Engineer: The target is a Death-on-curing family protein from Gammaproteobacteria: MDMRKIKMLTIEEVIKIHDDILNNSGGLAGLSLYKSLEAALNRAENYSFYEEVNDLFEIASIYCIAIAQGHLFNDGNKRTAFSVMYNFLEINGYELEAKSKIIVDVMLKVAEKKLTKKELSKWIKENVLTKIIRKQIIQ

The starting antibody Fv, numbered sequentially along each chain, is: VH: EVQLQQSGPELVKPGASVKISCKASGYTFERYRIHWVKQSHGKSLEWVGYTFLFFDYIGYNQKFKSKATLTLDNSSRTAYMELRSLTSEDSAVYYCVRGPFSIYYGFSGYWGQGTTLTVSS VL: DIKMTQSPSSMYASLGERVTITCKASQGIYKFLSWFQQKPGKSPKTLIYRADQLADGVPSRFSGSGSGQDYSLTISSLEYEDMGIYYCLQDYSSPHTFGAGTKLELK

Here is the predicted structure of the unmutated complex.
């Protein structure tokens, strides 16, 4: 499958997402944490490539799980994981439409390894709208 | 439609405190950041900080951390900025700005109309 | 703090001219740059986000470009309603910081 059609987040974008959540000036603590995050993101991308994952929602799940379970940050792993997933969906034309309470419950299950990649992917697919459809419903 | 309606102009004496409100409508309030921006002398813009209800988080520009307190009230869909120990240097127009959840869009959202604060000695 | 050096501080231009305003960041900001227009007595309006993305409802004569430390806003053909002050903002690193502004006036 031609992966050029799926827009991917850069490590700098993921660092910004994390820093915005924690209000950290200048990003990660030290060079080694930066490299650990990059390695985790590369592992998720390599898994998607070598397992031939072509489903946008499965790719979103892989990133979310890698960050939520990876112990990559001193604080905010679940918040960062959700925000990375949300941003990935957004740049690919989808907005997640679920109540905040449900999102918190789902992310707790992800962090506790109580949802598989397939189960999370299904939940995402059932809870997104395309931006075009979302505009029509709001109107 | 998205709207951010700020409280009216304030004329206050040095040493006092003021609380500026920003009432949001037309969107899911908890899903978006609310940023605050100070505009001095009609030109100079400074970022004060933001609130993010979704994560129950408040970020400050360190320059303003001793001056400003940012709060939220989800039930009234209103963001607040309290400025304390006012001096003439605090005279400015203050804006609230909706920040989208996605970092790609930055301040690409909607600005409030501004609140003029005048601190006269 | 990331310093945003905006140029020029002011300029005059004629209707129909191509206008370019620049911002230089003191370090790389990875296209986390927005452009705003402020007319007298009004709040700022977002023109460009993420360095080169046109905000909803903004005329196509506006465009943004750049990467690394160097960014530009271009108005392809100046119109009367384009008069005002233009600002850039970086939101890559806290604190988010603005350029000093460019005042654009008709000749």
């Amino acid at each position: 499958m031609d992966m050029r059609k799926i827009k991917m987040l850069t490590i700098e974008e993921v660092i910004k997402i994390h820093d915005d959540i924690l209000n950290n000036s200048g990003g990660l603590a030290g060079l080694s944490l930066y490299k650990s995050l990059e390695a985790a993101l590369n592992r998720a991308e390599n898994y998607s490539f070598y397992e031939e994952v072509n489903d946008l929602f499965e790719i979103a799940s892989i990133y979310c799980i890698a960050i939520a379970q990876g112990h990559l940050f001193n604080d905010g792993n679940k918040r960062t994981a959700f925000s990375v997933m949300y941003n990935f969906l957004e740049i690919n034309g989808y907005e997640l439409e679920a109540k905040s309470k449900i999102i918190v419950d789902v992310m707790l299950k992800v962090a506790e390894k109580k949802l598989t990649k397939k189960e999370l992917s299904k939940w995402i697919k059932e809870n997104v709208l395309t931006k075009i459809i979302r505009k029509q419903i709001i109107q | 439609e998205v709207q951010l309606q700020q409280s009216g102009p304030e004329l206050v004496k040095p040493g006092a405190s003021v609380k500026i409100s920003c009432k949001a409508s037309g969107y899911t309030f908890e899903r978006y950041r609310i940023h605050w921006v100070k505009q001095s002398h009609g030109k100079s813009l400074e970022w004060v900080g933001y609130t993010f209800l979704f994560f129950d988080y408040i970020g400050y520009n360190q320059k303003f951390k001793s001056k400003a307190t940012l709060t939220l009230d989800n039930s009234s869909r209103t963001a607040y900025m309290e400025l304390r120990s006012l001096t003439s240097e605090d005279s400015a127009v203050y804006y609230c700005v909706r920040g989208p959840f996605s970092i790609y869009y930055g301040f690409s959202g909607y600005w409030g109309q501004g609140t003029t604060l005048t601190v006269s000695s | 703090d990331i310093k945003m050096t905006q140029s020029p501080s002011s300029m005059y231009a004629s209707l129909g001219e191509r206008v370019t305003i620049t911002c230089k960041a003191s370090q790389g900001i990875y296209k986390f740059l927005s452009w705003f227009q402020q007319k007298p007595g009004k709040s700022p309006k977002t023109l460009i986000y993420r360095a080169d993305q046109l905000a909803d409802g903004v005329p196509s004569r506006f465009s943004g470009s750049g990467s690394g430390q160097d960014y530009s806003l271009t108005i392809s053909s100046l119109e009367y309603e384009d008069m005002g002050i233009y600002y850039c903002l970086q939101d890559y690193s806290s604190p988010h910081t603005f350029g000093a502004g460019t005042k654009l006036e008709l000749k």

Analyst: Every structure and binding outcome here is computed, not measured.

Engineer: Round one changes heavy-chain Phe55 to Leu, Tyr57 to Ile and Tyr104 to Ala, plus light-chain Asp91 to Ser. On the target, Phe55 touches Ile21 and Arg79, Tyr57 lies along Ile21 to Asn23, Tyr104 hydrogen-bonds to Glu13, and Asp91 salt-bridges Lys16. Does affinity rise or fall?

Analyst: Predicted affinity falls sharply, and no reliable pose emerges. Removing so much aromatic surface along with a charge pair may be too much at once.

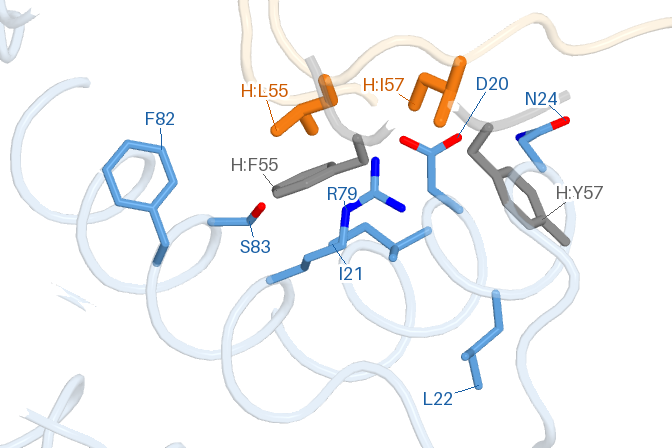
Heavy-chain Tyr57 to Ile and Phe55 to Leu near target Ile21, Leu22 and Arg79, with old side chains gray, new ones orange and target residues blue. These views use one predicted model apiece and draw its polar contacts as dashes; some don't hold up in repeat predictions, and the text doesn't count them.

Engineer: Take heavy-chain Tyr104 to Leu, in CDR-H3. Besides its bond to target Glu13, the tyrosine rests against Leu9 and Ile91. Should we avoid this?

Analyst: Not necessarily; it's predicted to be neutral. Leucine meets target Glu13 and Asn87 without the hydrogen bond, so the ring and hydroxyl seem dispensable. We keep the starting design.

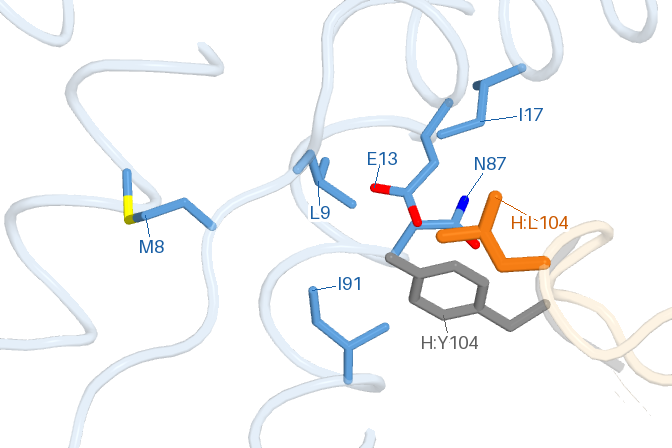
Heavy-chain Tyr104 to Leu near target Glu13, Asn87 and Ile91.

Engineer: Would light-chain Phe32 to Glu with Ser93 to His strengthen the grip? Phe32 lies against target Glu13 and Lys16, while Ser93 has no steady partner.

Analyst: No, the modelled grip is far weaker, with no dependable pose. Replacing a ring with a negative charge beside target Glu13 is a plausible cause, though the histidine may contribute.

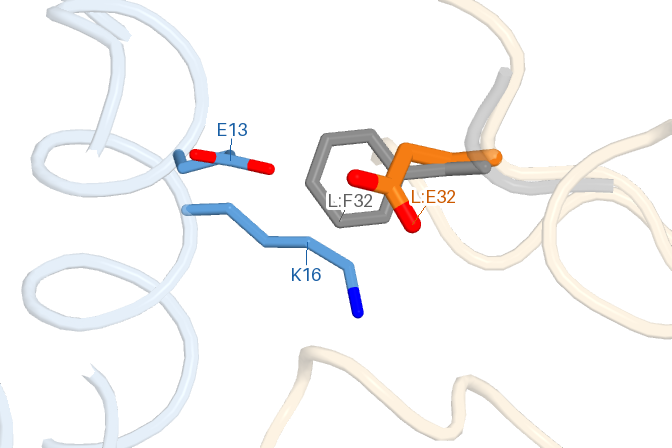
Light-chain Phe32 to Glu beside target Glu13 and Lys16.

Engineer: Tell me what heavy-chain Tyr104 to Asn does to affinity. Again, the tyrosine touches target Leu9, Glu13 and Ile91.

Analyst: It raises predicted affinity, giving the best design so far. Asparagine touches target Ile91, while heavy-chain Ser102 gains a hydrogen bond to target Glu90 and heavy-chain Phe55 reaches target Phe82. A small polar residue may let the loop settle better beside these glutamates.

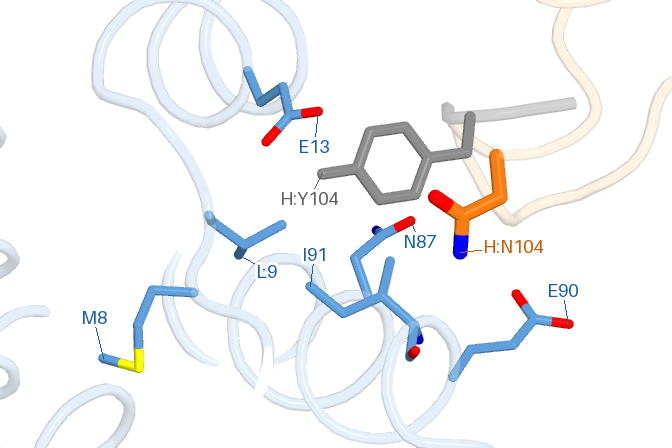
Heavy-chain Tyr104 to Asn near target Glu13, Glu90 and Ile91.

Engineer: What would you anticipate from adding heavy-chain Gly59 to Glu and light-chain Tyr92 to Phe? The glycine grazes target Asn23, and the tyrosine leans on target Lys16.

Analyst: Essentially no difference in predicted binding, so neither is kept. Phenylalanine holds target Lys16 and adds Glu12, suggesting the hydroxyl matters little. Glutamate only skims target Asp19, Asp20 and Asn23.

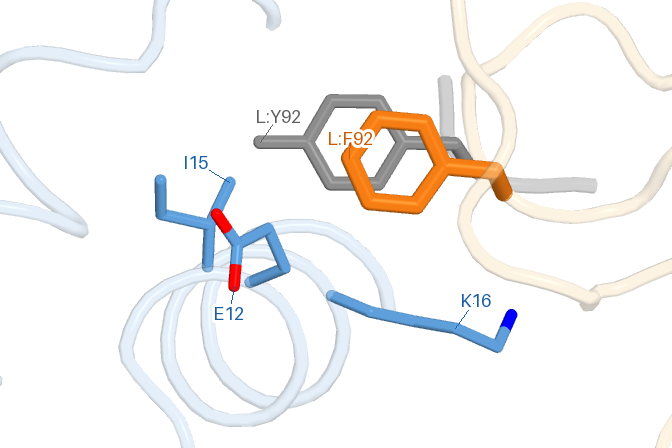
Light-chain Tyr92 to Phe near target Glu12 and Lys16.

Engineer: Consider heavy-chain Gly59 to Ala, Phe101 to Gln and Ile103 to Leu, with light-chain Ser94 to Asp. On the target, Phe101 covers Phe82, Ser83 and Tyr86, and Ile103 meets Glu13, Lys16 and Ile17. Ser94 hydrogen-bonds to target Asn23, which Gly59 brushes. Is affinity gained or lost?

Analyst: Much is lost in the prediction, and the pose shifts. Glutamine retains only target Tyr86, leucine keeps just a backbone bond to target Asn87, and alanine finds no steady partner. The aspartate sits near target Asp20. Lost hydrophobic packing and charge repulsion could both contribute.

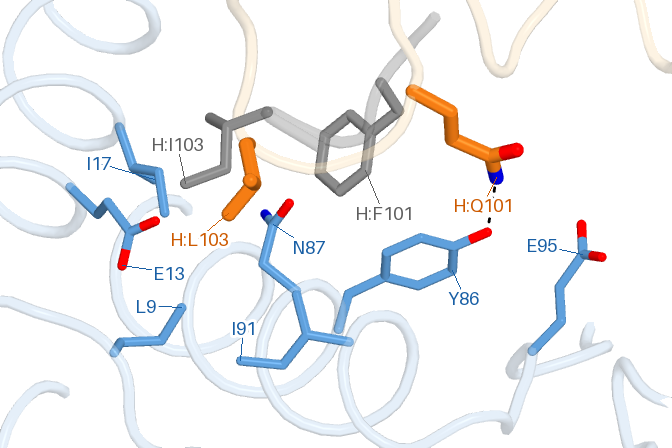
Heavy-chain Ile103 to Leu and Phe101 to Gln near target Ile17, Tyr86 and Asn87.

Engineer: Should we avoid heavy-chain Arg31 to Lys with Phe54 to Leu? The arginine bonds to the backbone of target Leu96 and Ala98, and the phenylalanine sits against target Phe82, Ser100 and Ile103.

Analyst: No, the pair boosts predicted binding and joins Asn104 in the best design so far. Lysine salt-bridges target Glu97, and leucine keeps the ring's partners. The pose shifts, pairing heavy-chain Arg33 with target Asp20 and bringing heavy-chain Phe55 onto target Val104 and Met107. Better charge pairing may explain the gain, but neither change can claim it alone.

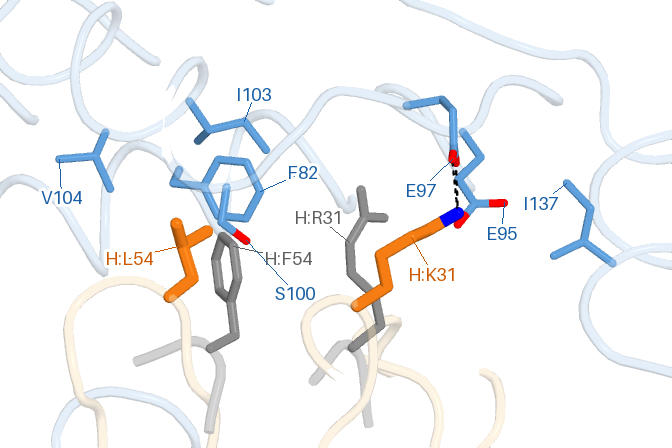
Heavy-chain Phe54 to Leu and Arg31 to Lys near target Phe82, Glu97 and Ile103.

Engineer: Would heavy-chain Tyr57 to Arg with light-chain Tyr30 to Phe tighten the hold? Tyr57 now rests on target Ile21 and Arg79, and Tyr30 on target Glu12.

Analyst: No, the computed hold weakens greatly. Phenylalanine keeps its contact. Arginine bonds to the backbone of target Ile21 but approaches target Arg79, so repulsion is the likelier problem. Heavy-chain Arg33 also loses its salt bridge, and heavy-chain Leu54 slips off target Phe82 and Ile103.

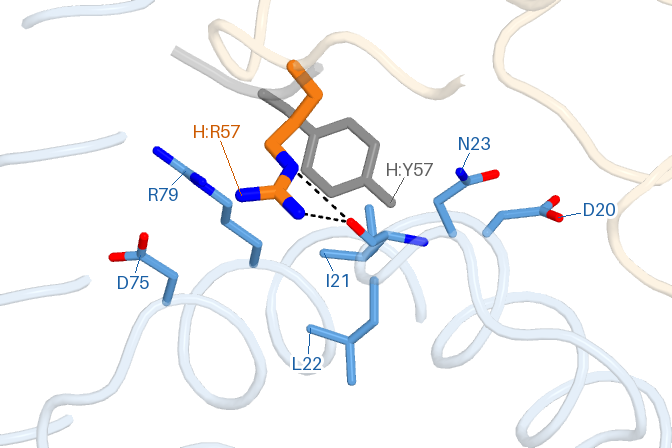
Heavy-chain Tyr57 to Arg near target Ile21 and Arg79.

Engineer: What do heavy-chain Leu54 to Gln and light-chain Asp91 to Asn do to affinity? Leu54 contacts target Phe82, Ser100 and Ile103, and Asp91 salt-bridges target Lys16.

Analyst: They lower predicted affinity. Glutamine makes only glancing contact, probably because an amide suits that greasy patch poorly. Asparagine keeps a backbone bond to target Lys16 but lacks the charge for the bridge. Either loss could be responsible.

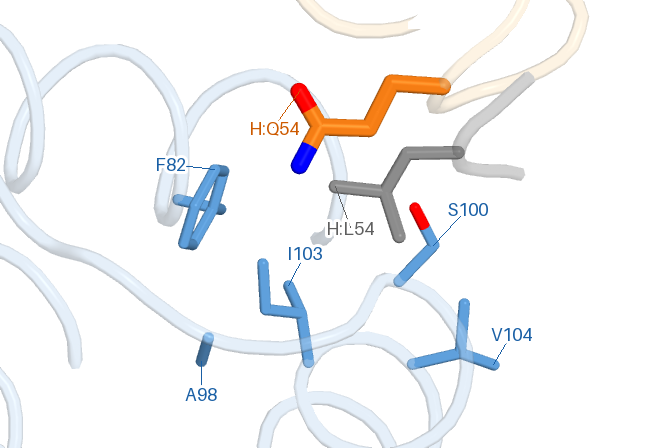
Heavy-chain Leu54 to Gln near target Phe82, Ser100 and Ile103.

Engineer: Suppose we try heavy-chain Tyr32 to Leu, Leu54 to Trp, Tyr57 to Gln and Ser102 to Leu. On the target, Tyr32 touches Ile138, Leu54 the Phe82 patch, and Tyr57 Ile21 and Arg79, while Ser102 bonds to Glu90. What do you expect?

Analyst: A decline in predicted binding. Tryptophan meets target Phe82, Tyr86 and Ile103, and Leu102 meets target Tyr86 and Glu90. But Leu32 loses contact, Gln57 hardly engages, and heavy-chain Phe55 and Phe101 shed packing. The bulky indole may crowd its neighbours, though it isn't tested alone.

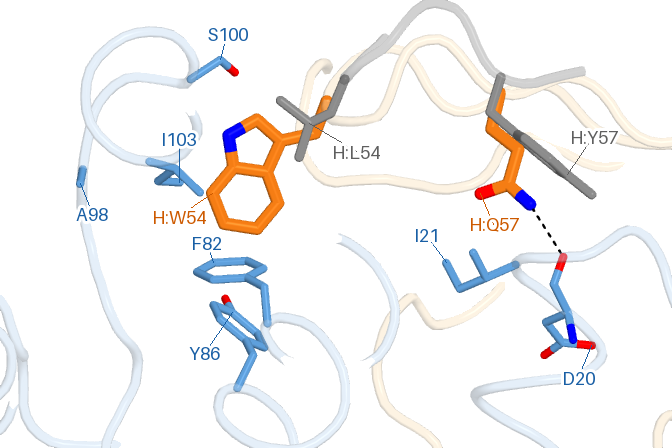
Heavy-chain Leu54 to Trp and Tyr57 to Gln near target Ile21, Phe82 and Tyr86, with the old binder laid onto the new pose.

Engineer: Does light-chain Phe32 to Leu with Arg50 to Gln gain or lose affinity? The phenylalanine lies on target Lys16, and the arginine salt-bridges target Glu13.

Analyst: It loses heavily in the model, leaving no trustworthy pose. As in round three, Phe32 is replaced, hinting that its flat ring matters. The missing positive charge is another candidate.

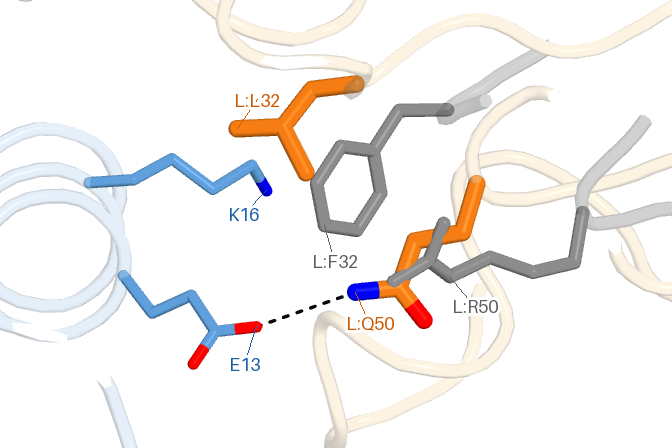
Light-chain Phe32 to Leu and Arg50 to Gln near target Glu13 and Lys16.

Engineer: Should we steer clear of heavy-chain Tyr32 to Met, Phe55 to Tyr and Asn104 to Arg, with light-chain Asp56 to Ser? On the target, Tyr32 touches Ile138, and Phe55 spans Lys78, Arg79, Phe82, Ile103, Val104 and Met107. Asn104 now bonds to target Glu90, and Asp56 to target Gln139.

Analyst: Yes, predicted binding drops steeply. Met32 and Ser56 have no lasting contacts, and Tyr55 lets go of target Phe82 and Ile103. Arg104 bridges to target Glu90 but nears target Lys131, where repulsion may offset the benefit.

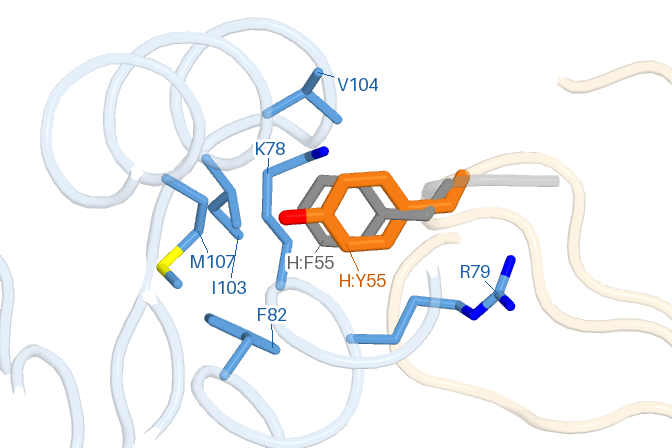
Heavy-chain Phe55 to Tyr near target Arg79, Phe82, Val104 and Met107.

Engineer: Would heavy-chain Leu54 to Val, Phe55 to Leu, Gly59 to Pro and Ser102 to Ala strengthen the grip? Leu54 and Phe55 share the patch around target Phe82, Gly59 grazes target Asn23, and Ser102 bonds to target Glu90.

Analyst: Yes, predicted binding strengthens, making this the best design so far. On the target, valine keeps Phe82, Ser100 and Ile103, leucine meets Ile21 and Arg79, proline packs against Asn23, and alanine against Tyr86 and Glu90. Heavy-chain Glu30 and Phe52 gain contacts too, although light-chain Arg50 loses its salt bridge. Compact side chains may allow a closer fit, but the credit belongs to the group.

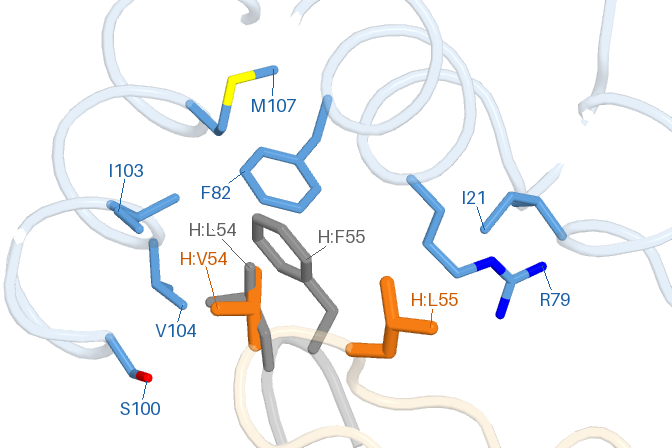
Heavy-chain Phe55 to Leu and Leu54 to Val near target Ile21, Arg79, Phe82 and Ile103.

Engineer: Tell me what light-chain Tyr30 to Phe does by itself. The tyrosine rests on target Glu12.

Analyst: It leaves predicted affinity about the same and isn't kept. The ring still meets target Glu12, so the hydroxyl appears unimportant. That also points toward the arginine as round eight's problem.

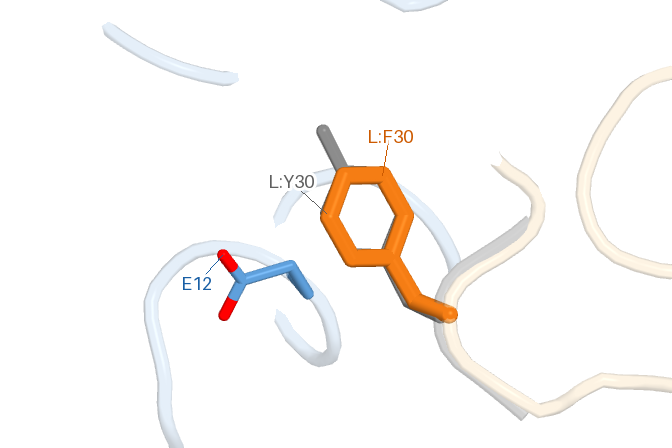
Light-chain Tyr30 to Phe beside target Glu12.

Engineer: What would you anticipate from heavy-chain Tyr57 to Ile with Asn104 to Leu? Here the tyrosine touches target Asn23 and Arg79, and the asparagine bonds to target Glu13.

Analyst: A predicted decline. Isoleucine meets target Ile21 and Arg79, and leucine meets target Glu13, Ile17 and Asn87. However, the Glu13 bond disappears, and heavy-chain Glu30, Lys31 and Phe52 lose packing. Leucine only matched tyrosine at 104 while asparagine beat it, so that change may explain part of the loss.

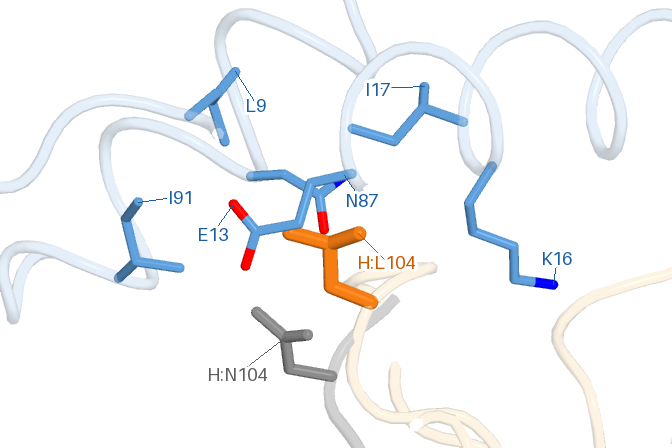
Heavy-chain Asn104 to Leu near target Glu13, Ile17 and Asn87.

Engineer: Which design is best overall?

Analyst: Round thirteen's, predicted to bind far better than the start. It carries heavy-chain Lys31, Val54, Leu55, Pro59, Ala102 and Asn104: VH: EVQLQQSGPELVKPGASVKISCKASGYTFEKYRIHWVKQSHGKSLEWVGYTFLVLDYIPYNQKFKSKATLTLDNSSRTAYMELRSLTSEDSAVYYCVRGPFAINYGFSGYWGQGTTLTVSS VL: DIKMTQSPSSMYASLGERVTITCKASQGIYKFLSWFQQKPGKSPKTLIYRADQLADGVPSRFSGSGSGQDYSLTISSLEYEDMGIYYCLQDYSSPHTFGAGTKLELK

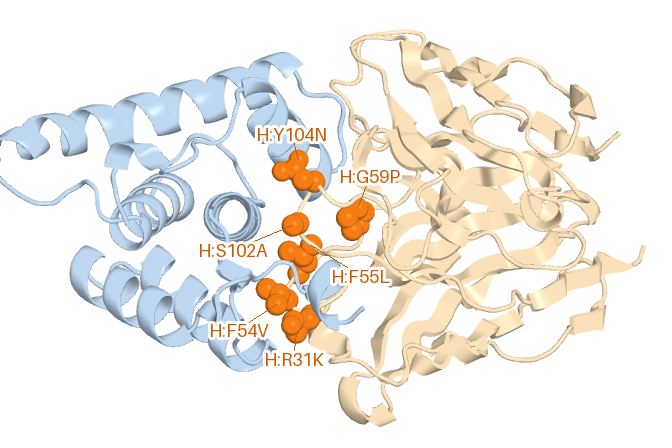
The whole final complex, target pale blue and binder pale orange, with side chains that differ from the start as orange spheres.

Engineer: So what does this target want from a binder?

Analyst: The predictions favor hydrophobic cover over target Ile21, Phe82, Tyr86 and Ile103, supplied by compact side chains at heavy-chain 54 and 55 and by heavy-chain Phe101. Heavy-chain Ile103 covers target Ile17, with small neighbours: alanine at 102 and polar asparagine at 104. They also favor rings at heavy-chain 57 and light-chain 32, and complementary charges: heavy-chain Lys31 for target Glu95 and Glu97, heavy-chain Arg33 for target Asp20, heavy-chain Asp56 for target Arg79, and light-chain Asp91 for target Lys16.

They disfavor positive charge near target Arg79 or Lys131, negative charge near target Glu13 or Asp20, glutamine at heavy-chain 54 or 101, and tryptophan at heavy-chain 54. These warnings come from combined changes, so each is an inference.